The target was a MOSC domain-containing protein from Sulfurovum, possibly just one domain of it. The site was a patch of strands and loops bearing a mix of nonpolar, polar and charged side chains.

Target sequence: MKKVGKVCALFTLDKEIKAPYRQTLLTLDCQGIHDDKHYGSMMERTVLISSTESYTLIKEKIGILIPYGYLGKNLLIDFNPCNLPLGTQLKIGDTLLEIMQNCTLYNHLSTLNKRIPKLLKDDRGIFAKVVQLGHIHQEDTIFLLDTAS

Starting antibody Fv: VH: EVQLQESGPSLVKPSQTLSLTCSVTGDSITSKIWSWIRKFPGNKLEYMGYIASEDRAYYHPSLKSRISITRDTSKNQHYLQLSSVTTEDTATYYCANNKLSYWGEGTLVTVSA VL: DIVLTQSPATLSVTPGDSVSLSCRASQSVEKNLHWYQQKSHESPRLLIKYASVLLSGIPSRFSGSGSGTDFTLSINSVETEDFGMYFCQQSFAEPHTFGGGTKLEIK

Predicted structure:
């Protein structure tokens, strides 16, 4: 196992309310994140991960401050996960997550600011599925597992 | 259905350690995070802390030097220990799940000489 | 620590009256504010989560509103079973904290 980063913030998303709910911890099972709008959806799309790098890039290039969580993801981490290969496994807290495809929800980003979708072409977030259930607390260390394991 | 029940002594002397047990039925203690809350005379509630695993617990900063929350998965129980108690620790003690949607019945602990 | 201030401390009403209970946070807790009822000799009961989401099995006469620092629990047409203590609680930041409570009592 190799330490690659940490969890900076956690959110659950509501189906109706546009603002995210900030959490100090998340509970995950094979259907996703408890109390989240994606819970019970397609397994491959139940956990959404974003990076603090995308928020920083928006501030530096556009000059606006997007509050954490408003890019619409559950886990905010301190590195850009979008270059991780499909099937990469991350240990986060008690959980194992398997990296799925990159997020492509262009229209959500456009409603925040028209320049964001293009700016974040390589950092729009990534989906993951739950391989091992458990809990994730803010500030948990993220470990990369070997693909041969 | 999940049920929680606190047990332990109702009277503890100052400077001793308060030890309480929470017994859980209807769910495994490894599947959830379990919390302790206390209610003082005068209806003040304090979130004391929680346990998620044997090496993952959270304690209220004001209690951190005196509190220990542990669990025994074979008995499906979790435990509260509060050392060096004073009369100001007299309260009704509750165990609950992390979301505070299931509460035990509570147990009154009096700290008195 | 985030301080939650509940007012009034005591509210004396007749069954059938409608009431509003206030909870104010010392800093924004966004929507992470929850309401509990505790009747005499009972454990607390979660009524409303995330400021406005009513739990299953809670009567529709209960409702919640607010965000940020100012929150309200409303009871439309109080019934005799509603008398007791009401607490707000924030889960936005650790340590999670409770308000001092409002006692709803019969006039």
């Amino acid at each position: 196992m190799k330490k690659v980063g940490k969890v900076c913030a956690l959110f659950t998303l509501d189906k109706e309310i546009k603002a995210p709910y900030r959490q100090t911890l998340l509970t995950l099972d094979c259907q996703g994140i408890h109390d989240d709008k994606h819970y019970g959806s397609m397994m491959e799309r139940t956990v959404l991960i974003s990076s603090t790098e995308s928020y920083t890039l928006i501030k530096e290039k556009i000059g606006i401050l997007i509050p954490y969580g408003y890019l619409g993801k559950n886990l905010l981490i301190d590195f850009n996960p979008c270059n991780l290969p499909l099937g990469t496994q991350l240990k986060i807290g008690d959980t194992l997550l398997e990296i799925m495809q990159n997020c492509t929800l262009y229209n959500h980003l456009s409603t925040l600011n028209k320049r964001i979708p293009k700016l974040l072409k390589d950092d729009r977030g990534i989906f993951a599925k739950v391989v091992q259930l458990g809990h994730i607390h803010q500030e948990d260390t993220i470990f990369l597992l070997d693909t041969a394991s | 259905e999940v049920q929680l029940q606190e047990s332990g002594p109702s009277l503890v002397k100052p400077s001793q350690t308060l030890s309480l047990t929470c017994s859980v039925t209807g769910d495994s203690i490894t599947s959830k995070i379990w919390s302790w809350i206390r209610k003082f005379p005068g209806n003040k509630l304090e979130y004391m802390g929680y346990i998620a695993s044997e090496d993952r617990a959270y304690y209220h900063p004001s209690l951190k030097s005196r509190i220990s929350i542990t669990r025994d998965t074979s008995k499906n129980q979790h435990y509260l220990q509060l050392s060096s108690v004073t009369t100001e620790d007299t309260a009704t003690y509750y165990c609950a799940n992390n979301k505070l949607s299931y509460w035990g019945e509570g147990t009154l602990v009096t700290v008195s000489a | 620590d985030i301080v939650l201030t509940q007012s009034p401390a005591t509210l004396s009403v007749t069954p059938g009256d409608s009431v509003s209970l206030s909870c104010r946070a010392s800093q924004s807790v966004e929507k992470n504010l929850h309401w509990y009822q505790q009747k005499s000799h009972e454990s607390p009961r979660l009524l409303i989560k995330y400021a406005s989401v009513l739990l299953s099995g809670i009567p529709s006469r209960f409702s919640g509103s607010g965000s940020g620092t100012d929150f309200t629990l409303s009871i439309n047409s109080v019934e005799t079973e509603d008398f007791g203590m009401y607490f707000c609680q924030q889960s936005f930041a650790e340590p999670h904290t409770f308000g001092g409570g409002t006692k709803l009592e019969i006039k």

Binder residues are labelled HC (heavy chain) or LC (light chain) and numbered sequentially along each chain, not by an antibody scheme. All structures, and all calls on whether an edit strengthened, weakened or preserved binding, were computed rather than measured.

### Variant 1: LC Tyr50 to Phe

LC Tyr50 lay against target Tyr21 and hydrogen-bonded to target Gln23. According to the prediction, the Phe variant bound worse than the starting design, which remained the incumbent (the best design so far). No reliable pose emerged, but Phe lacks the hydroxyl, so losing that hydrogen bond was a plausible cause.

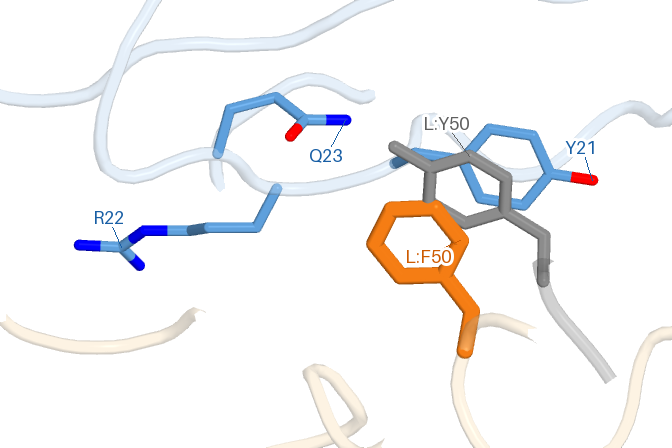
LC Tyr50 to Phe near target Tyr21, Arg22 and Gln23, with the old side chain gray, the new one orange and target residues blue. Throughout, dashed lines are the polar contacts of just the one model drawn; the text counts only contacts that most of the models share.

### Variant 2: LC Phe92 to His

LC Phe92 rested on target Arg22. With His there, predicted binding went down. The complex could not be modelled with confidence, though a smaller, more polar ring may have made a poorer surface for the arginine.

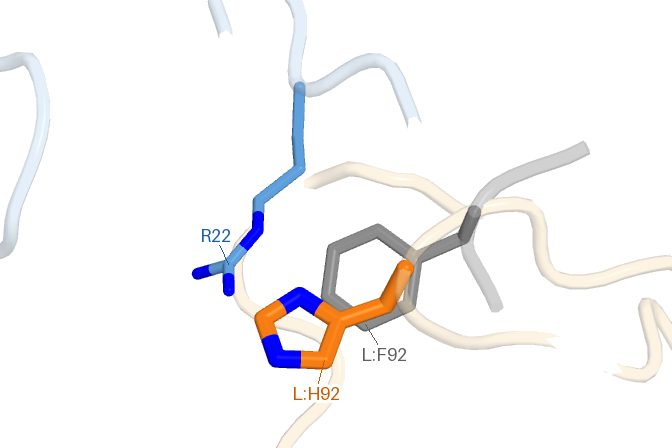
LC Phe92 to His beside target Arg22.

### Variant 3: HC Ala52 to Tyr

HC Ala52 had no consistent contact with the target. Judged against the incumbent, the Tyr variant's predicted hold was far firmer, and the edit was kept. Tyr packed against target Leu25, His135 and His137 and made a backbone hydrogen bond to His135, while the LC gained contacts with target Arg22 and Thr24. The broad ring probably covered strand surface that a methyl group could not reach.

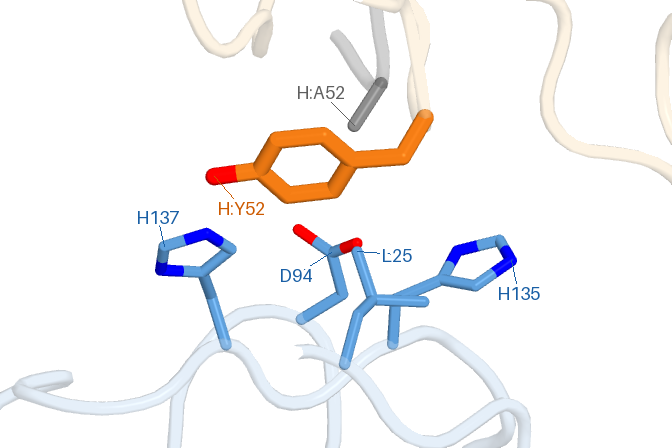
HC Ala52 to Tyr among target Leu25, Asp94, His135 and His137.

### Variant 4: HC Tyr50 to Ser, LC Phe92 to Leu

HC Tyr50 touched target Leu25 and His137, hydrogen-bonding to the latter, and LC Phe92 met target Arg22. This variant was predicted to bind worse than the incumbent. Leu still reached Arg22, but Ser made no lasting contact. Losing the tyrosine's contacts looked the likelier cause, although the two edits were not separated.

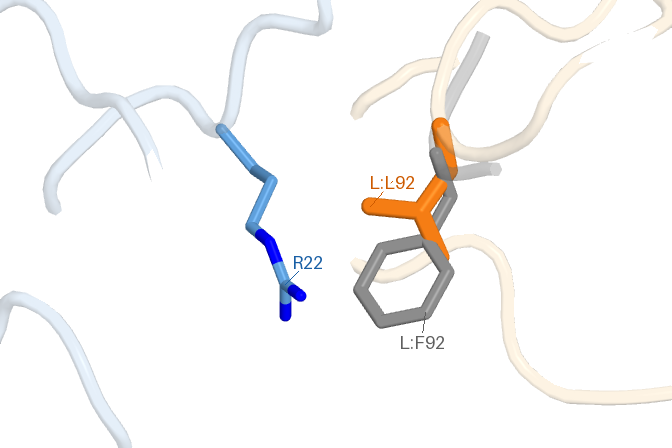
LC Phe92 to Leu beside target Arg22.

### Variant 5: HC Arg56 to Lys

HC Arg56 leaned on target Gly93 and formed salt bridges with target Asp94 and Asp140. With Lys, computed binding fell steeply. The pose shifted, and Lys bridged only to Asp94. Positive charge alone seemed insufficient, probably because arginine's wide guanidinium group can span carboxylates that a single amine cannot.

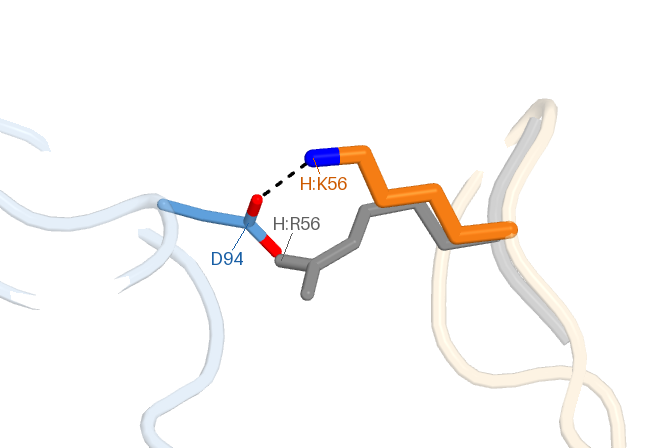
HC Arg56 to Lys near target Asp94, with the old binder laid onto the new pose.

### Variant 6: HC Arg56 to Tyr, LC Glu94 to Ala

HC Arg56 paired with the target aspartates, and LC Glu94 hydrogen-bonded to target Thr24 and His137. The modelled hold was far looser than the incumbent's. There was no trustworthy pose to inspect, but Tyr lacks the positive charge and Ala the carboxylate, so either edit could have contributed.

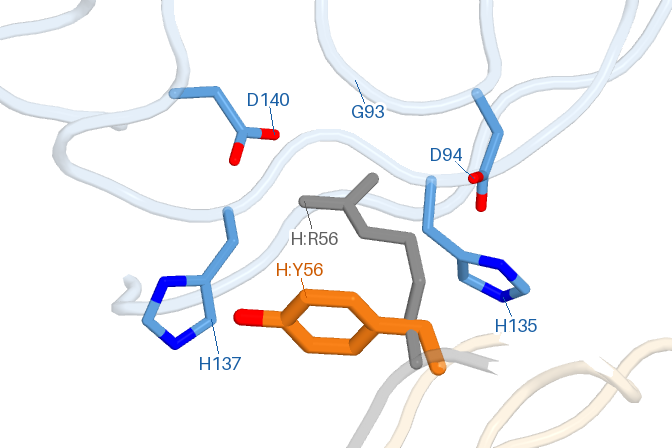
HC Arg56 to Tyr near target Gly93, Asp94 and Asp140, with the variant laid onto the earlier design's pose.

### Variant 7: HC Tyr52 to Thr

HC Tyr52 covered target Leu25, His135 and His137. The prediction had the Thr variant binding far worse than the incumbent. Thr reached only His135, and new contacts from HC Ser53 and HC Glu54 apparently could not make up for the missing ring.

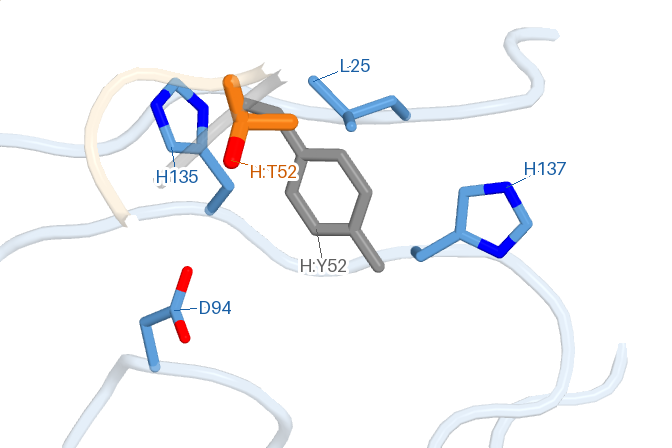
HC Tyr52 to Thr among target Leu25, His135 and His137.

### Variant 8: LC Asn32 to Glu, LC Tyr50 to Lys

LC Asn32 touched target Arg22 and hydrogen-bonded to its backbone, while LC Tyr50 engaged target Tyr21 and Gln23. Together, the edits sent predicted binding downward. Glu only grazed this loop, and Lys kept the Tyr21 packing without bonding to Gln23. The lost hydrogen bonds probably mattered, though each edit's share was unclear.

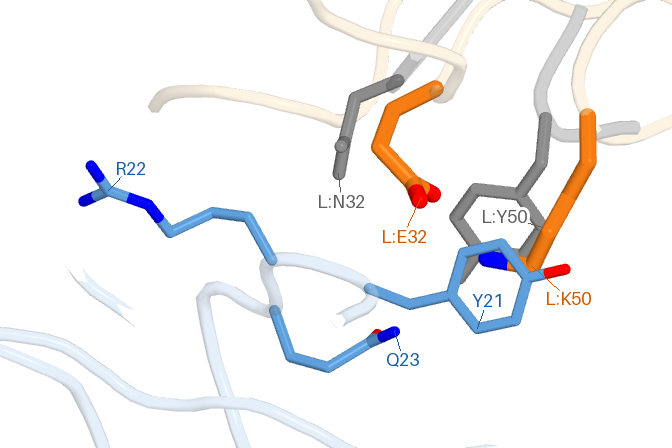
LC Asn32 to Glu and LC Tyr50 to Lys beside target Tyr21, Arg22 and Gln23.

### Variant 9: HC Tyr52 to Met

HC Tyr52 sat on target Leu25, His135 and His137. Against the incumbent, the Met variant's computed hold was far looser. Met touched target Asp94 instead, the pose moved, and the LC lost its hydrogen bonds to target Thr24. A flexible hydrophobic chain seemed a poor substitute for a flat, rigid ring.

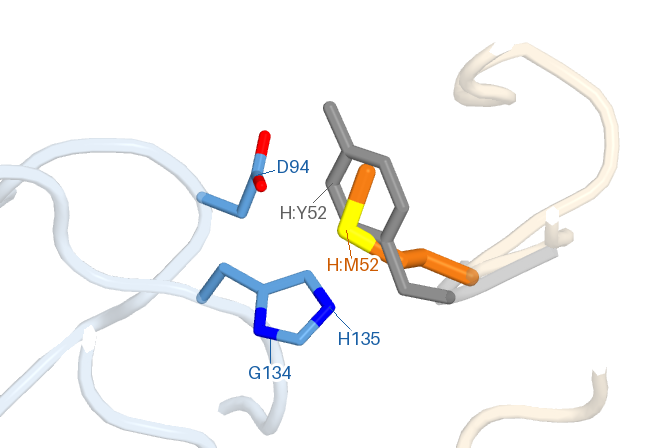
HC Tyr52 to Met near target Asp94, Gly134 and His135, with the old binder laid onto the new pose.

### Variant 10: HC Arg56 to Tyr

HC Arg56, the partner of target Asp94 and Asp140, was changed with LC Glu94 left intact. The variant was predicted to bind far worse than the incumbent. It gave no dependable pose, but this edit alone sufficed for a large loss, presumably by removing the salt bridges.

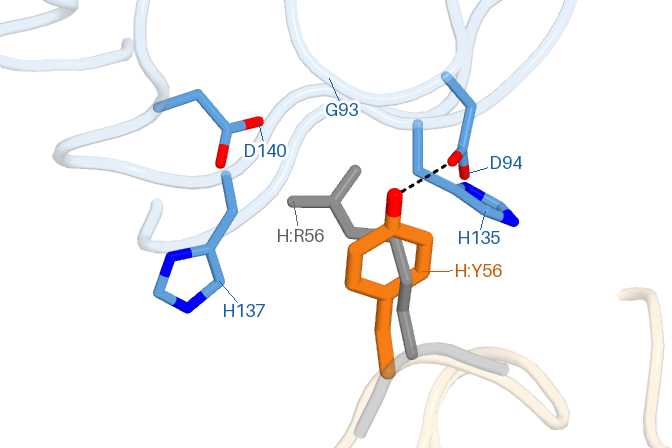
HC Arg56 to Tyr near target Gly93, Asp94 and Asp140.

### Variant 11: HC Ser31 to Phe

HC Ser31 made no persistent target contact. With Phe, predicted binding went up, and this variant became the incumbent. The ring lay against target Thr27, Leu28, His34, Leu133, Gly134 and His135. Burying more surface was a possible explanation, though new contacts alone do not establish a cause.

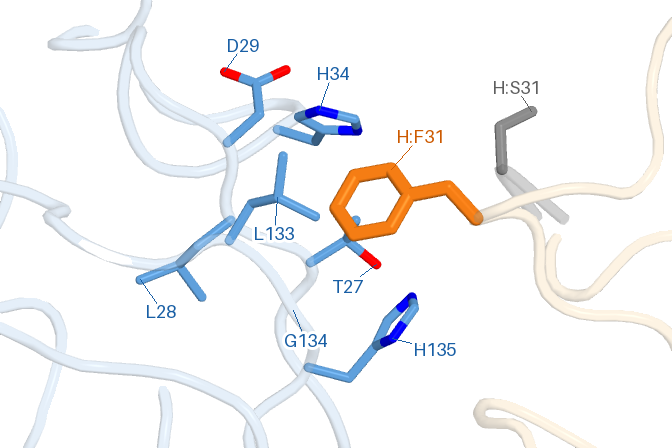
HC Ser31 to Phe among target Thr27, Leu28, His34, Leu133, Gly134 and His135.

### Variant 12: HC Arg56 to Ala, LC Phe92 to Asp

HC Arg56 held the target aspartates and now also bonded to the backbone of target His135, while LC Phe92 lay on target Arg22. The variant's expected hold was far looser than the incumbent's. Asp formed a salt bridge with Arg22, but Ala had no stable contact. Losing HC Arg56 probably dominated, leaving the value of the Asp unknown.

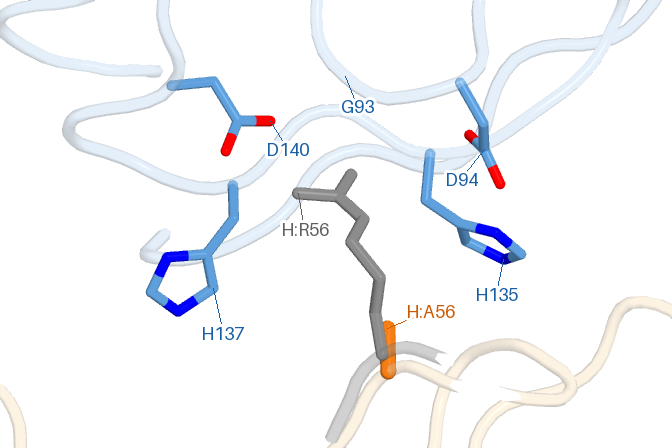
HC Arg56 to Ala near target Asp94, His135 and Asp140.

### Variant 13: HC Tyr52 to Thr

With HC Phe31 in place, HC Tyr52 still covered target Leu25, His135 and His137. According to the prediction, Thr again bound far worse than the incumbent. The pose was uncertain, but the result suggested that the added phenylalanine had not made this tyrosine dispensable.

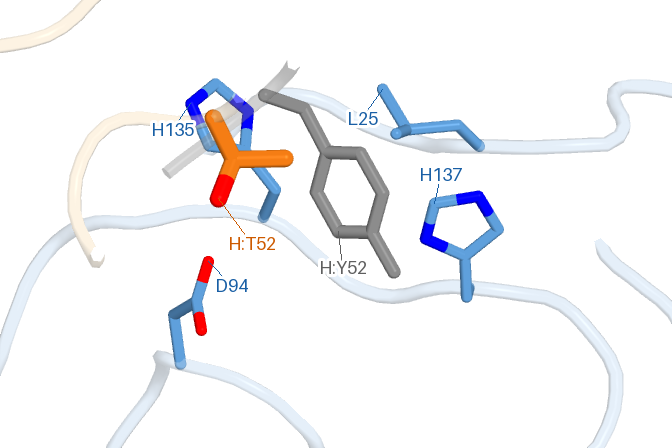
HC Tyr52 to Thr near target Leu25, Asp94, His135 and His137.

### Variant 14: HC Phe31 to Val

HC Phe31 covered the patch around target Thr27 and Leu133. With Val, computed binding stayed about level, and the incumbent kept Phe. Val had no regular target contact, so the ring's packing did not explain the earlier gain. Hydrophobicity or an effect on loop shape might account for both results.

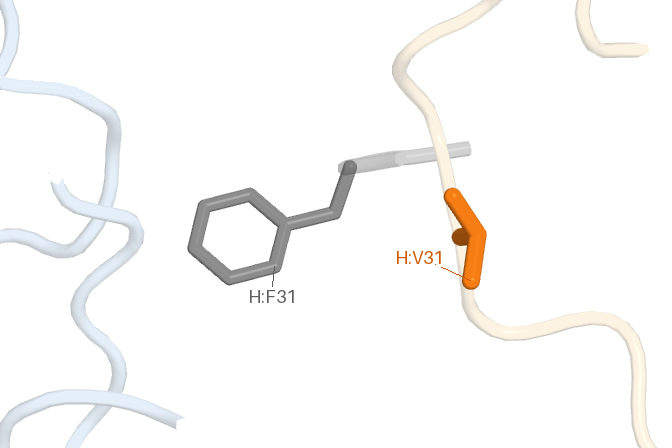
HC Phe31 to Val, with the old binder laid onto the new pose and no target residue close enough to draw.

### Variant 15: LC Glu94 to Gly

LC Glu94 packed against target Thr24 and hydrogen-bonded to it and to target His137. Judged against the incumbent, the Gly variant's predicted hold was looser. Gly only brushed Thr24, so the missing hydrogen bonds, perhaps with a floppier loop, were the likely cost.

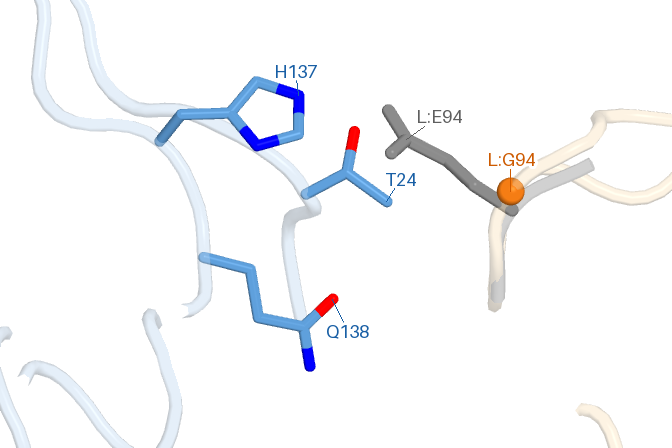
LC Glu94 to Gly near target Thr24, His137 and Gln138.

### Variant 16: HC Asn98 to His, LC His96 to Phe

HC Asn98 had no sustained target contact, and LC His96 hydrogen-bonded to target Thr24. The variant was predicted to bind better than the incumbent, and both edits were kept. LC Phe96 packed against Thr24, and HC His98 just grazed target Leu25. HC Lys99 also traded its salt bridge with target Asp35 for a hydrogen bond to target Gln23. Better packing at Thr24 may have helped, but neither edit was tested alone.

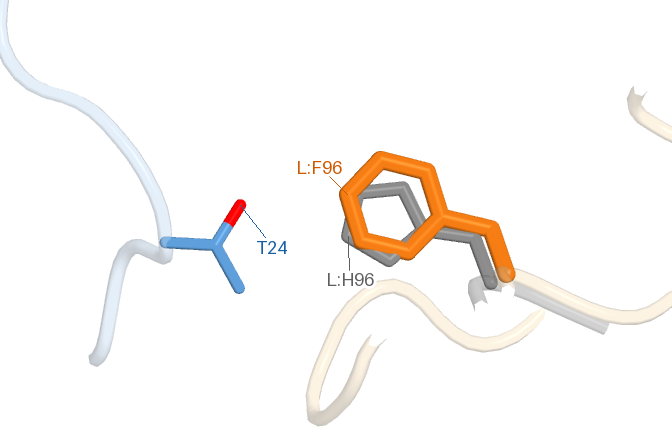
LC His96 to Phe beside target Thr24.

### The resulting design

The best design overall was variant 16, carrying HC Ser31 to Phe, HC Ala52 to Tyr, HC Asn98 to His and LC His96 to Phe. It was predicted to bind far better than the start, with a confidently modelled interface.

Final sequence: VH: EVQLQESGPSLVKPSQTLSLTCSVTGDSITFKIWSWIRKFPGNKLEYMGYIYSEDRAYYHPSLKSRISITRDTSKNQHYLQLSSVTTEDTATYYCANHKLSYWGEGTLVTVSA VL: DIVLTQSPATLSVTPGDSVSLSCRASQSVEKNLHWYQQKSHESPRLLIKYASVLLSGIPSRFSGSGSGTDFTLSINSVETEDFGMYFCQQSFAEPFTFGGGTKLEIK

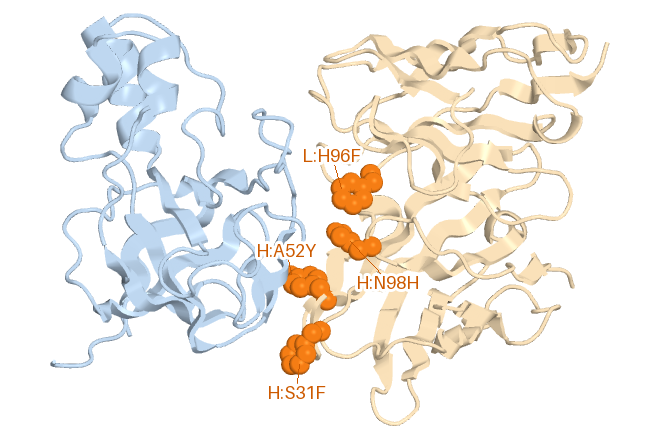
The whole final complex, with the target pale blue, the binder pale orange and side chains that differ from the start as orange spheres.

### What this target wants

The predictions most strongly favored HC Tyr52, with its ring across target Leu25, His135 and His137, and HC Arg56, bridging target Asp94 and Asp140. They also favored hydrogen bonds from LC Glu94 to target Thr24 and His137 and from LC Tyr50 to target Gln23, along with the nonpolar ring of LC Phe92 against target Arg22. Support for HC Tyr50, LC Asn32 and the combination of HC His98 with LC Phe96 came only from paired edits. At HC position 31, hydrophobic Phe and Val served about equally.

The changes to avoid, by these predictions, were small or flexible side chains at HC position 52, replacing HC Arg56 even with Lys, and stripping the hydrogen-bonding groups from LC Tyr50 or LC Glu94.